Designing a minibinder against bacterial MutT

How can a small helical protein fit a surface where an exposed tryptophan and other nonpolar side chains lie beside a cluster of glutamates? Covering nonpolar groups is generally favorable, whereas taking water away from charged groups has a cost. This site on the bacterial 8-oxo-dGTP pyrophosphatase MutT, a NUDIX enzyme, presents both. Every complex described here is a computed model, and every binding outcome is a prediction drawn from it.

Target sequence: MGYPVSIKGVLVRAGRVLLLRNDRGEWELPGGRIEAGETPELCLAREIWEETGCAVTVGPILDSWLYLIEQVGREVFVVTYGCHPADDVAPTLSAEHREVGFFAADQVAGLVMPEGYRRSVAHWFADPRRL

Starting binder: SLRRFVITRYEILKSLAEAIGDPEAEEIFRQFAEVAEKFMAKKRADPNADVSDLLARLLELQRKFHRKMKPKIEEVRRLRKLLNGRND

Predicted structure:
């Protein structure tokens, strides 16, 4: 059996990235596990919409890595994608997270966030395909 | 593409409406499906057609679905995660 796979997305809207604060107090990218019959892109669009109410189109892969979540002793293979906004709705908070927000690139440095997610955010902000 | 975006939203809403089983969720999805069919027919007839009104309606219907069904969406997500945990 291989590693579980998590599909995560970097949505930048009006110069700000969408992030969620988890139960560990860390900021993370929205996304989750692929369900039966889903492509990664369908999974990601579904997860972002379910978690926040925001609609996106899914762009290119940004990065992938094996993420050790030390607090639970599990390894998850993470694939991150760049995303484009498809609407401008205010994000709503789901029961799964403590906070939701849009952050400017210079605000991200001050957030408690795993390195792989931080790297993916920086990649998308710098990627000309975002515009 | 806009076509891929619409298909993606259609599949998401169909799956959730079926899982929820609430008549209101089914009705919102039915309205979404009707508009999506018009979107696809118009783009098929003319790939350069102006579909902005149809797209705006699709986005409005999915926002309505999210707003109206949020607790049931949360419950479906919870149940699906439990089922995935049972497939060790």
């Amino acid at each position: 059996m291989g590693y579980p796979v998590s599909i995560k997305g970097v949505l930048v809207r009006a110069g700000r990235v969408l992030l969620l604060r988890n139960d560990r107090g860390e900021w993370e990218l929205p996304g989750g596990r692929i369900e039966a019959g889903e492509t990664p892109e369908l999974c990601l669009a579904r997860e972002i919409w379910e978690e926040t109410g925001c609609a996106v189109t899914v762009g290119p892969i940004l990065d992938s890595w094996l993420y050790l979540i030390e607090q639970v002793g599990r390894e998850v293979f993470v694939v991150t994608y760049g995303c484009h906004p498809a609407d401008d709705v205010a994000p709503t908070l789901s029961a799964e997270h403590r906070e939701v927000g849009f952050f400017a690139a210079d605000q991200v440095a001050g957030l408690v966030m795993p390195e792989g997610y931080r790297r993916s955010v920086a990649h998308w902000f710098a990627d000309p395909r975002r515009l | 593409s806009l076509r891929r975006f619409v298909i993606t939203r259609y599949e998401i809403l169909k799956s959730l409406a079926e899982a929820i089983g609430d008549p209101e969720a089914e009705e919102i999805f039915r309205q979404f499906a009707e508009v999506a069919e018009k979107f696809m027919a118009k783009k098929r007839a003319d790939p350069n057609a102006d579909v902005s009104d149809l797209l705006a309606r699709l986005l409005e219907l999915q926002r309505k679905f999210h707003r109206k069904m949020k607790p049931k969406i949360e419950e479906v997500r919870r149940l699906r995660k439990l089922l995935n945990g049972r497939n060790d």

At the start, the binder's Arg9, Ile12, Leu13 and Leu16 on helix 1 and Phe65, His66 and Ile73 on helix 3 surround target Trp49. Further along helix 3, Arg77, Arg80 and Lys81 face the target's glutamates. Each mutant is made from, and compared with, the best design so far, called the working design.

True or false: the L59R, R86Y mutant binds less tightly than the starting design? False; it is predicted to bind far more tightly. On helix 3, Leu59 only grazes target Ala55 and Ala86, whereas Arg59 hydrogen-bonds to the Ala86 backbone, which a leucine side chain cannot do. In the binder's tail, Arg86 has no steady partner, while Tyr86 rests against target Arg33. Binder His66 also gains a hydrogen bond to the backbone of target Gly53. Either substitution could be responsible, and both enter the working design.

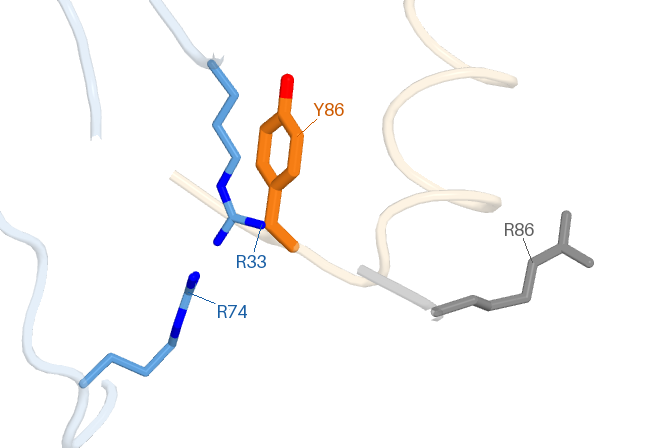
R86Y near target Arg33 and Arg74, with the old binder laid onto the new pose; the old side chain is gray, the new one orange and target residues blue. Throughout, dashed lines are the polar contacts of just the one model drawn; the description keeps to bonds found in a majority of the models.

How would E11Q change the interaction with the target? It likely would not change it. Glu11 on helix 1 has no lasting contact, and the neutral Gln11 leans on target Leu42. That added touch brings no predicted benefit, so Glu11 stays.

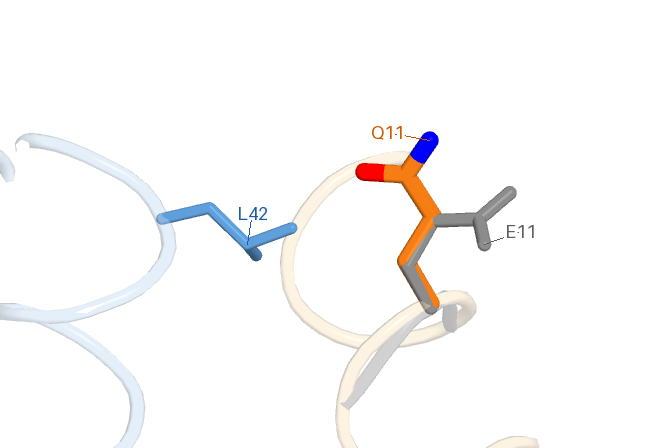
E11Q beside target Leu42.

Does the R4Q mutant lose affinity? No, predicted affinity is preserved. Neither arginine nor glutamine at this helix 1 position holds onto the target in these models, which may be why removing the charge matters little. The working design is unchanged.

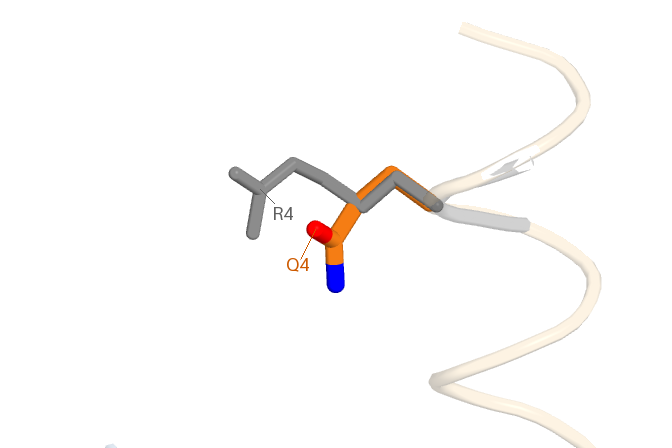
R4Q, with no target residue close enough to draw.

Is the binder improved by F5Q? It appears not; modeled binding is about the same. Phe5 on helix 1 lies against target Ala86, while Gln5 meets target Thr57. Binder Arg9 leaves target Trp49 and takes over from Arg59 in hydrogen-bonding to the Ala86 backbone. These exchanges may cancel, and Phe5 is retained.

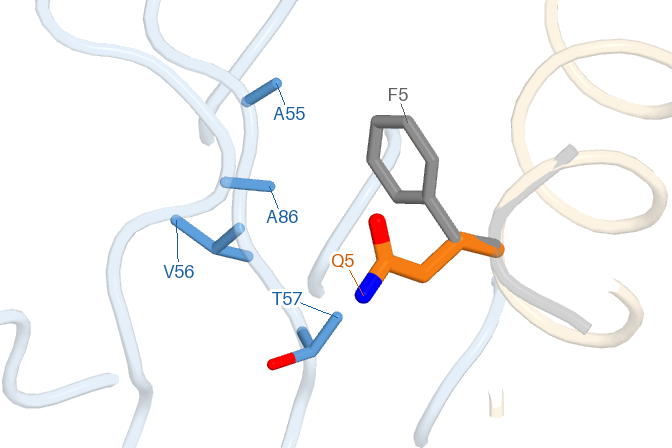
F5Q among target Ala55, Val56, Thr57 and Ala86.

True or false: the K70M, R77Y mutant binds less tightly than the working design? True; it is predicted to bind far less tightly and is set aside. On helix 3, Lys70 hydrogen-bonds to the backbone of target Leu93, and Arg77 forms salt bridges with target Glu47, Glu50, Glu51 and Glu96. The mutant cannot be placed reliably, so its contacts are unknown. Losing positive charge beside an acidic patch is a plausible cause, though the substitutions are not separated here.

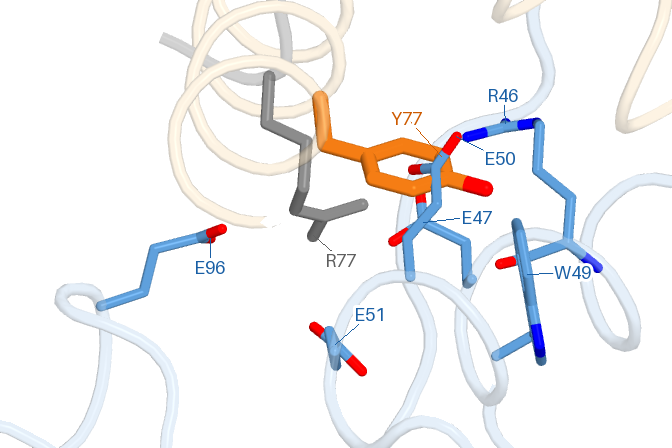
R77Y laid onto the earlier pose, near target Arg46, Glu47, Trp49, Glu50, Glu51 and Glu96.

How would R80E with N87F change the interaction? It is expected to weaken it greatly. Arg80 on helix 3 lies against target Glu35 and Arg46 and pairs with Glu50, while Asn87 in the tail has no steady partner. No dependable bound arrangement emerges for the mutant. Glu80 might be repelled by the target's glutamates, but Phe87 could contribute, and neither is kept.

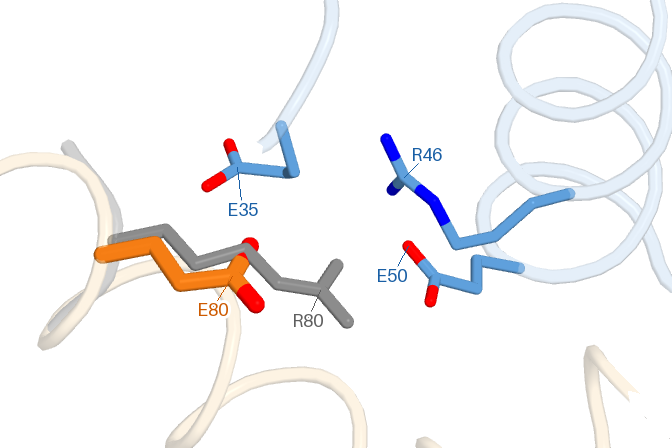
R80E laid onto the earlier pose, near target Glu35, Arg46 and Glu50.

Does the R9M mutant lose affinity? No, it gains predicted affinity. Both side chains reach from helix 1 to target Trp49, but methionine can cover the ring without burying a charge, which probably suits this nonpolar cluster. Binder Gln62 gains a hydrogen bond to Trp49, Arg59 meets target Asp87, and Glu11 replaces Ile12 against target Leu42. Met9 joins the working design.

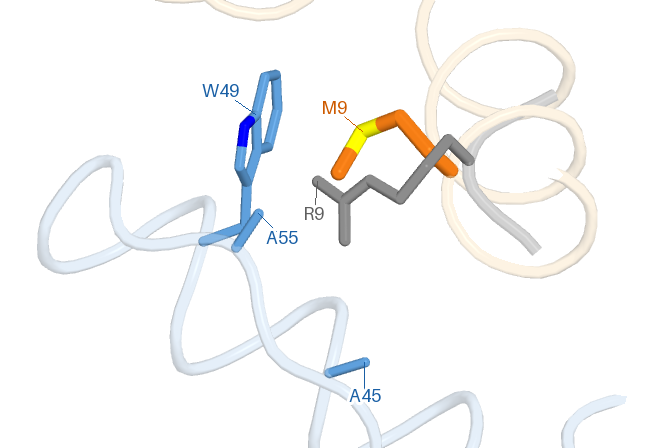
R9M beside target Ala45, Trp49 and Ala55.

Is the binder improved by L16F with R77D? It appears not; computed binding worsens sharply, and the binder sits differently. Leu16 touches target Trp49, whereas Phe16 lands by target Glu35, Ala36 and Glu38. Asp77 meets target Ala36 in place of Arg77's salt bridges. Repulsion from the glutamates could drive the move, as could the bulkier ring. The pair is dropped.

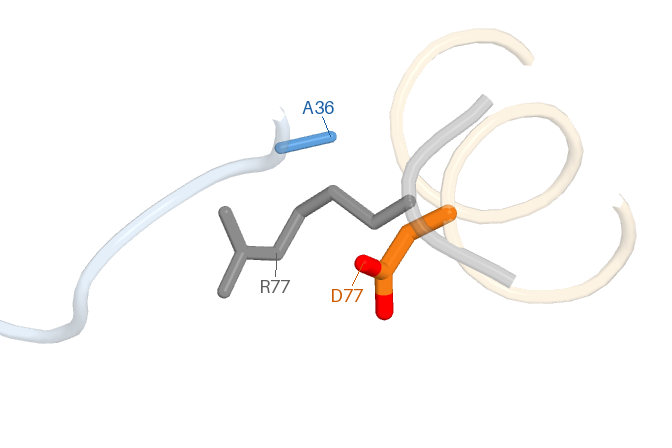
R77D near target Ala36, with the old binder laid onto the new pose.

True or false: the T8L, K70H mutant binds less tightly? False; predicted binding is roughly equal. Thr8 on helix 1 only brushes target Leu42 and Ala45, while Leu8 settles against both and against Glu41. His70 touches target Thr92 but lacks Lys70's hydrogen bond to the Leu93 backbone. Gains and losses may balance, or all may be small. Neither substitution is adopted.

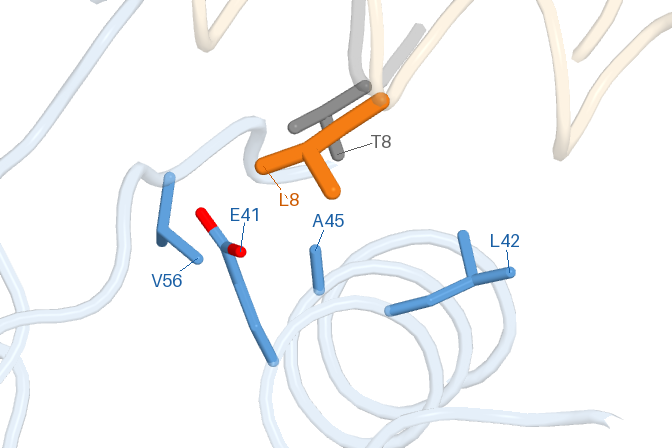
T8L among target Glu41, Leu42, Ala45 and Val56.

How would Y86R change the interaction? The prediction is that it would hardly change. The restored arginine lies against target Arg33 as the tyrosine does, despite their like charges. The ring therefore seems dispensable, which points to L59R as the likelier source of the first mutant's gain. Tyr86 remains in the working design.

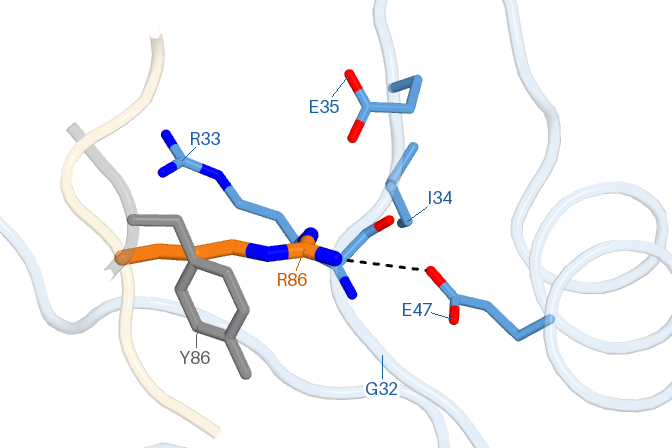
Y86R near target Gly32, Arg33, Ile34, Glu35 and Glu47.

Does the F65W, D88Y mutant lose affinity? No, modeled affinity holds level. Trp65 meets target Trp49, as Phe65 does. The binder's terminal Asp88 has no steady contact, whereas Tyr88 makes backbone hydrogen bonds with target Ser6 and Lys8 and nestles among Ile69, Val72, Arg74 and Val76. Binder Asn84 loses its hydrogen bond to target Glu35. Pinning a flexible tail may cost as much as it earns, and the pair is not kept.

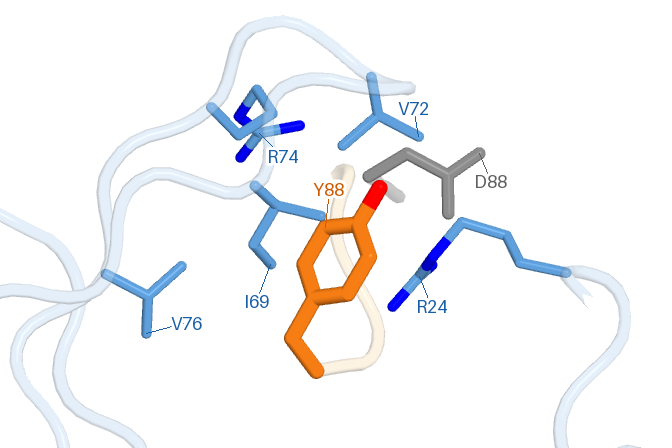
D88Y near target Arg24, Ile69, Val72, Arg74 and Val76, with the old binder laid onto the new pose.

Is the binder improved by R77Y alone? It appears not; predicted binding worsens. Tyr77 hydrogen-bonds to target Glu47 and Glu51 and touches Glu50 and Glu96, but Arg77's salt bridges are gone. A neutral hydroxyl seems a poor replacement for a positive group among so many carboxylates, even with target Arg46 nearby. Arg77 stays.

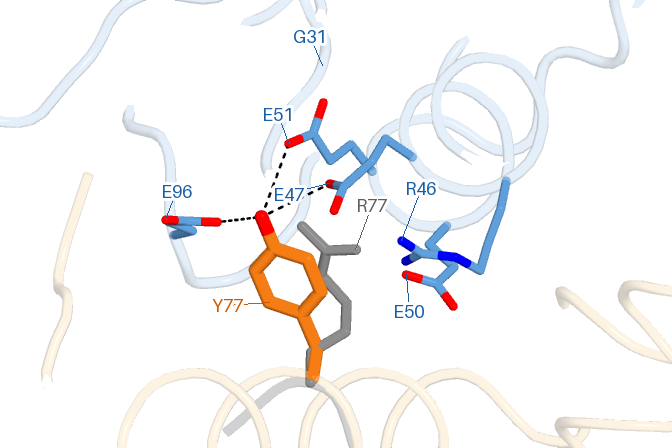
R77Y among target Gly31, Arg46, Glu47, Glu50, Glu51 and Glu96.

True or false: the E74T mutant binds less tightly? False; computed binding is about equal. Glu74 on helix 3 hydrogen-bonds to the backbone of target Ala95, which the shorter threonine scarcely reaches. That bond appears to contribute little, and the working design stands.

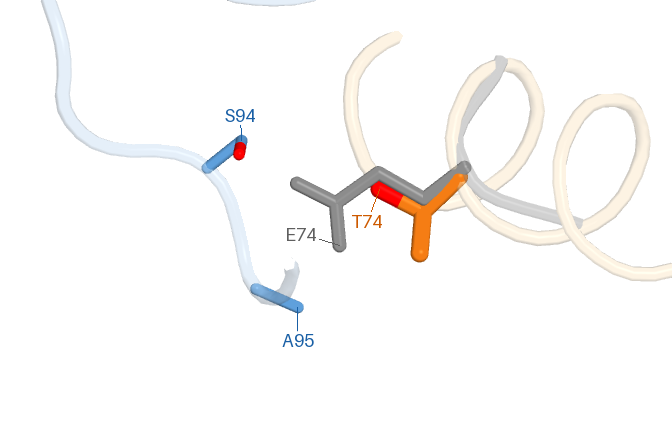
E74T beside target Ser94 and Ala95.

How would R80L change the interaction? It is predicted to weaken it severely, so Arg80 is retained. Leucine cannot reproduce the salt bridge to target Glu50, and the mutant finds no trustworthy placement. Earlier mutants lose Arg80's close contact with target Arg46 or Glu35 at no evident cost, so the charge pairing is probably what matters.

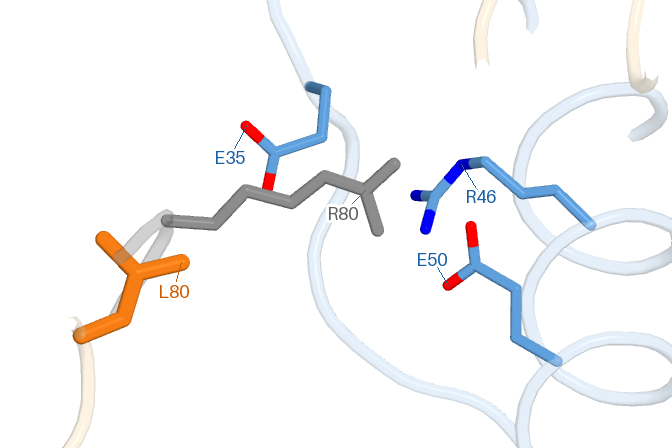
R80L laid onto the earlier pose, near target Glu35, Arg46 and Glu50.

Does the M9W, D88Q mutant lose affinity? Yes, the predicted loss is large. Trp9 keeps Met9's contact with target Trp49 and adds Ala55, while binder Phe5 loses target Ala55 and Ala86, and Arg59 no longer rests on target Asp87. Gln88, replacing the binder's unengaged Asp88, just skims target Arg24. The large ring may crowd its neighbors, but M9W is not tested alone. Both substitutions are discarded.

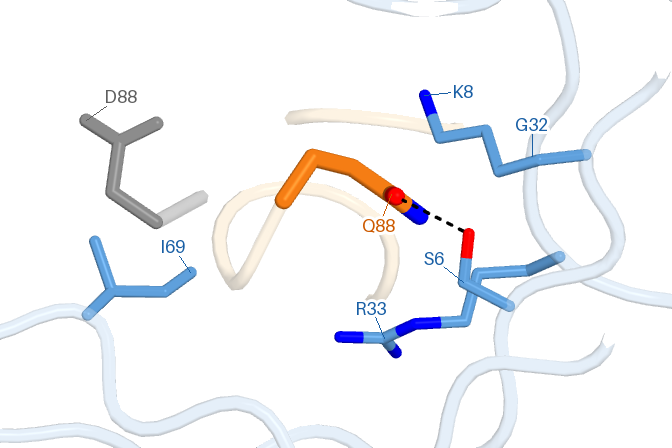
D88Q near target Ser6, Lys8, Gly32, Arg33 and Ile69, with the old binder laid onto the new pose.

Is the binder improved by S1G with E74N? It appears not; expected binding hardly moves. The binder's first residue grazes target Thr57 as either serine or glycine. Asn74 gives up Glu74's hydrogen bond to target Ala95 for a faint touch, again suggesting that the bond is expendable. Neither is carried forward.

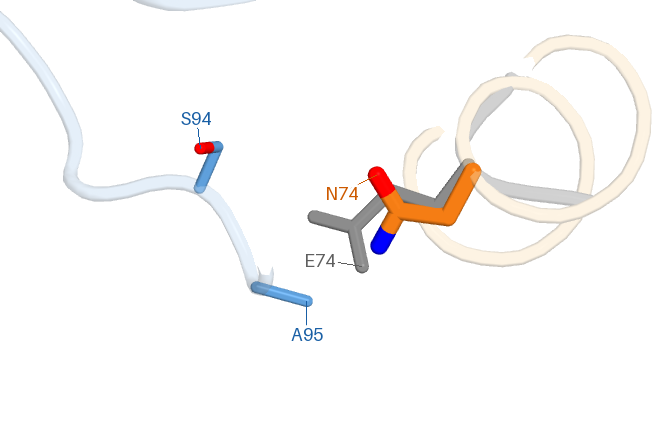
E74N beside target Ser94 and Ala95.

True or false: the T8A, R80V mutant binds less tightly? True, by a wide predicted margin, and it is rejected. Thr8 and Ala8 both make only glancing contact with target Leu42. Val80 keeps none of Arg80's contacts with target Glu35, Arg46 and Glu50, and the binder shifts position. Given the result for R80L, losing the arginine is the likelier cause.

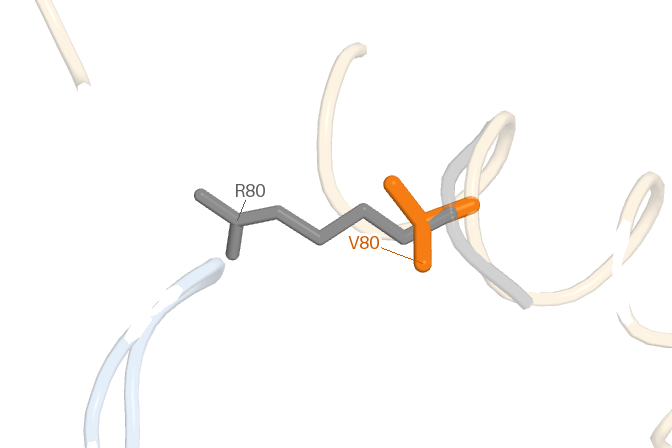
R80V, with the old binder laid onto the new pose and no target residue close enough to draw.

How would R4I change the interaction? It is expected to leave it much the same. In the current working design Arg4 lies against target Thr57, and isoleucine does likewise. This contact seems to need no charge, and Arg4 stays.

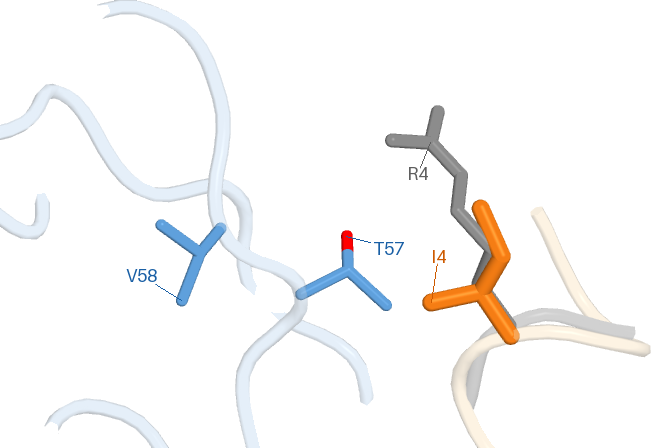
R4I beside target Thr57 and Val58.

Does the S1G mutant lose affinity? No, computed affinity is preserved. Serine and glycine alike hardly reach target Thr57 from the tip of the chain, so the hydroxyl probably does little there. The substitution is not adopted.

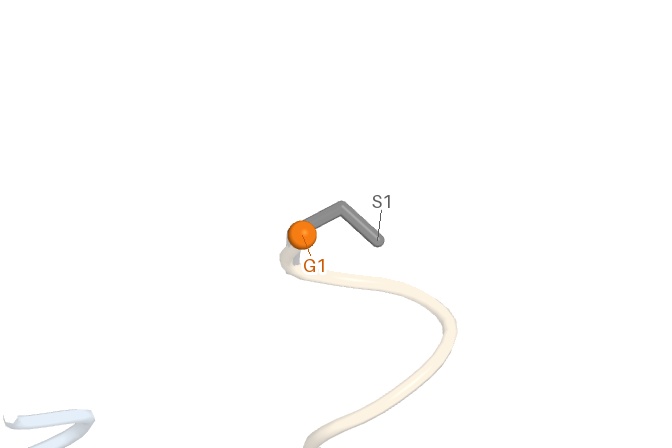
S1G, with no target residue close enough to draw.

The best design overall carries R9M, L59R and R86Y. Its interface is modeled with confidence, and it is predicted to bind far better than the starting design.

Final binder: SLRRFVITMYEILKSLAEAIGDPEAEEIFRQFAEVAEKFMAKKRADPNADVSDLLARLRELQRKFHRKMKPKIEEVRRLRKLLNGYND

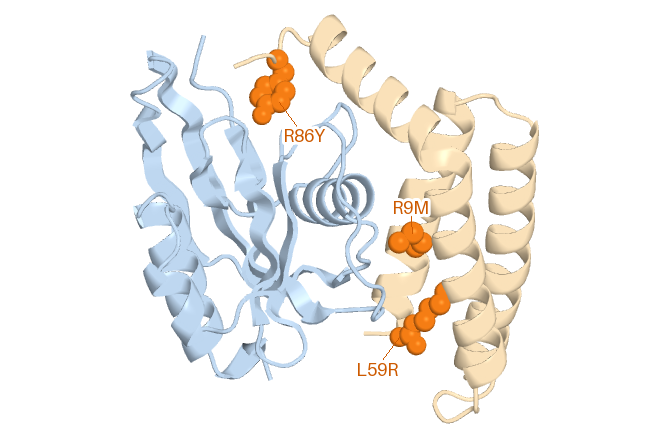
The final complex, with the target pale blue, the binder pale orange and the side chains changed by R9M, L59R and R86Y as orange spheres.

The predictions favor a binder that answers the target's acidic patch with positive charge. Binder Arg77 pairs with target Glu47, Glu50, Glu51 and Glu96, and Arg80 with Glu50. Every mutant that replaces either arginine with a neutral or acidic residue fares worse, including the single substitutions R77Y and R80L. Arginine also appears favored at binder position 59, where it reaches the backbone of target Ala86 and forms a salt bridge with Asp87, though that evidence is indirect.

Around target Trp49, the models favor a largely nonpolar cover from binder Met9, Ile12, Leu13, Leu16, Phe65 and Ile73, edged by hydrogen bonds from Gln62 and His66. Methionine does better than arginine at position 9. Larger rings at positions 9 and 16 call for caution, although each appears only in a double mutant. Binder positions 1, 4, 5, 11, 74 and 86 tolerate the substitutions tried, and extra contacts at the rim or tail do not by themselves raise predicted affinity. Above all, the predictions advise against giving up the positive charges at positions 77 and 80.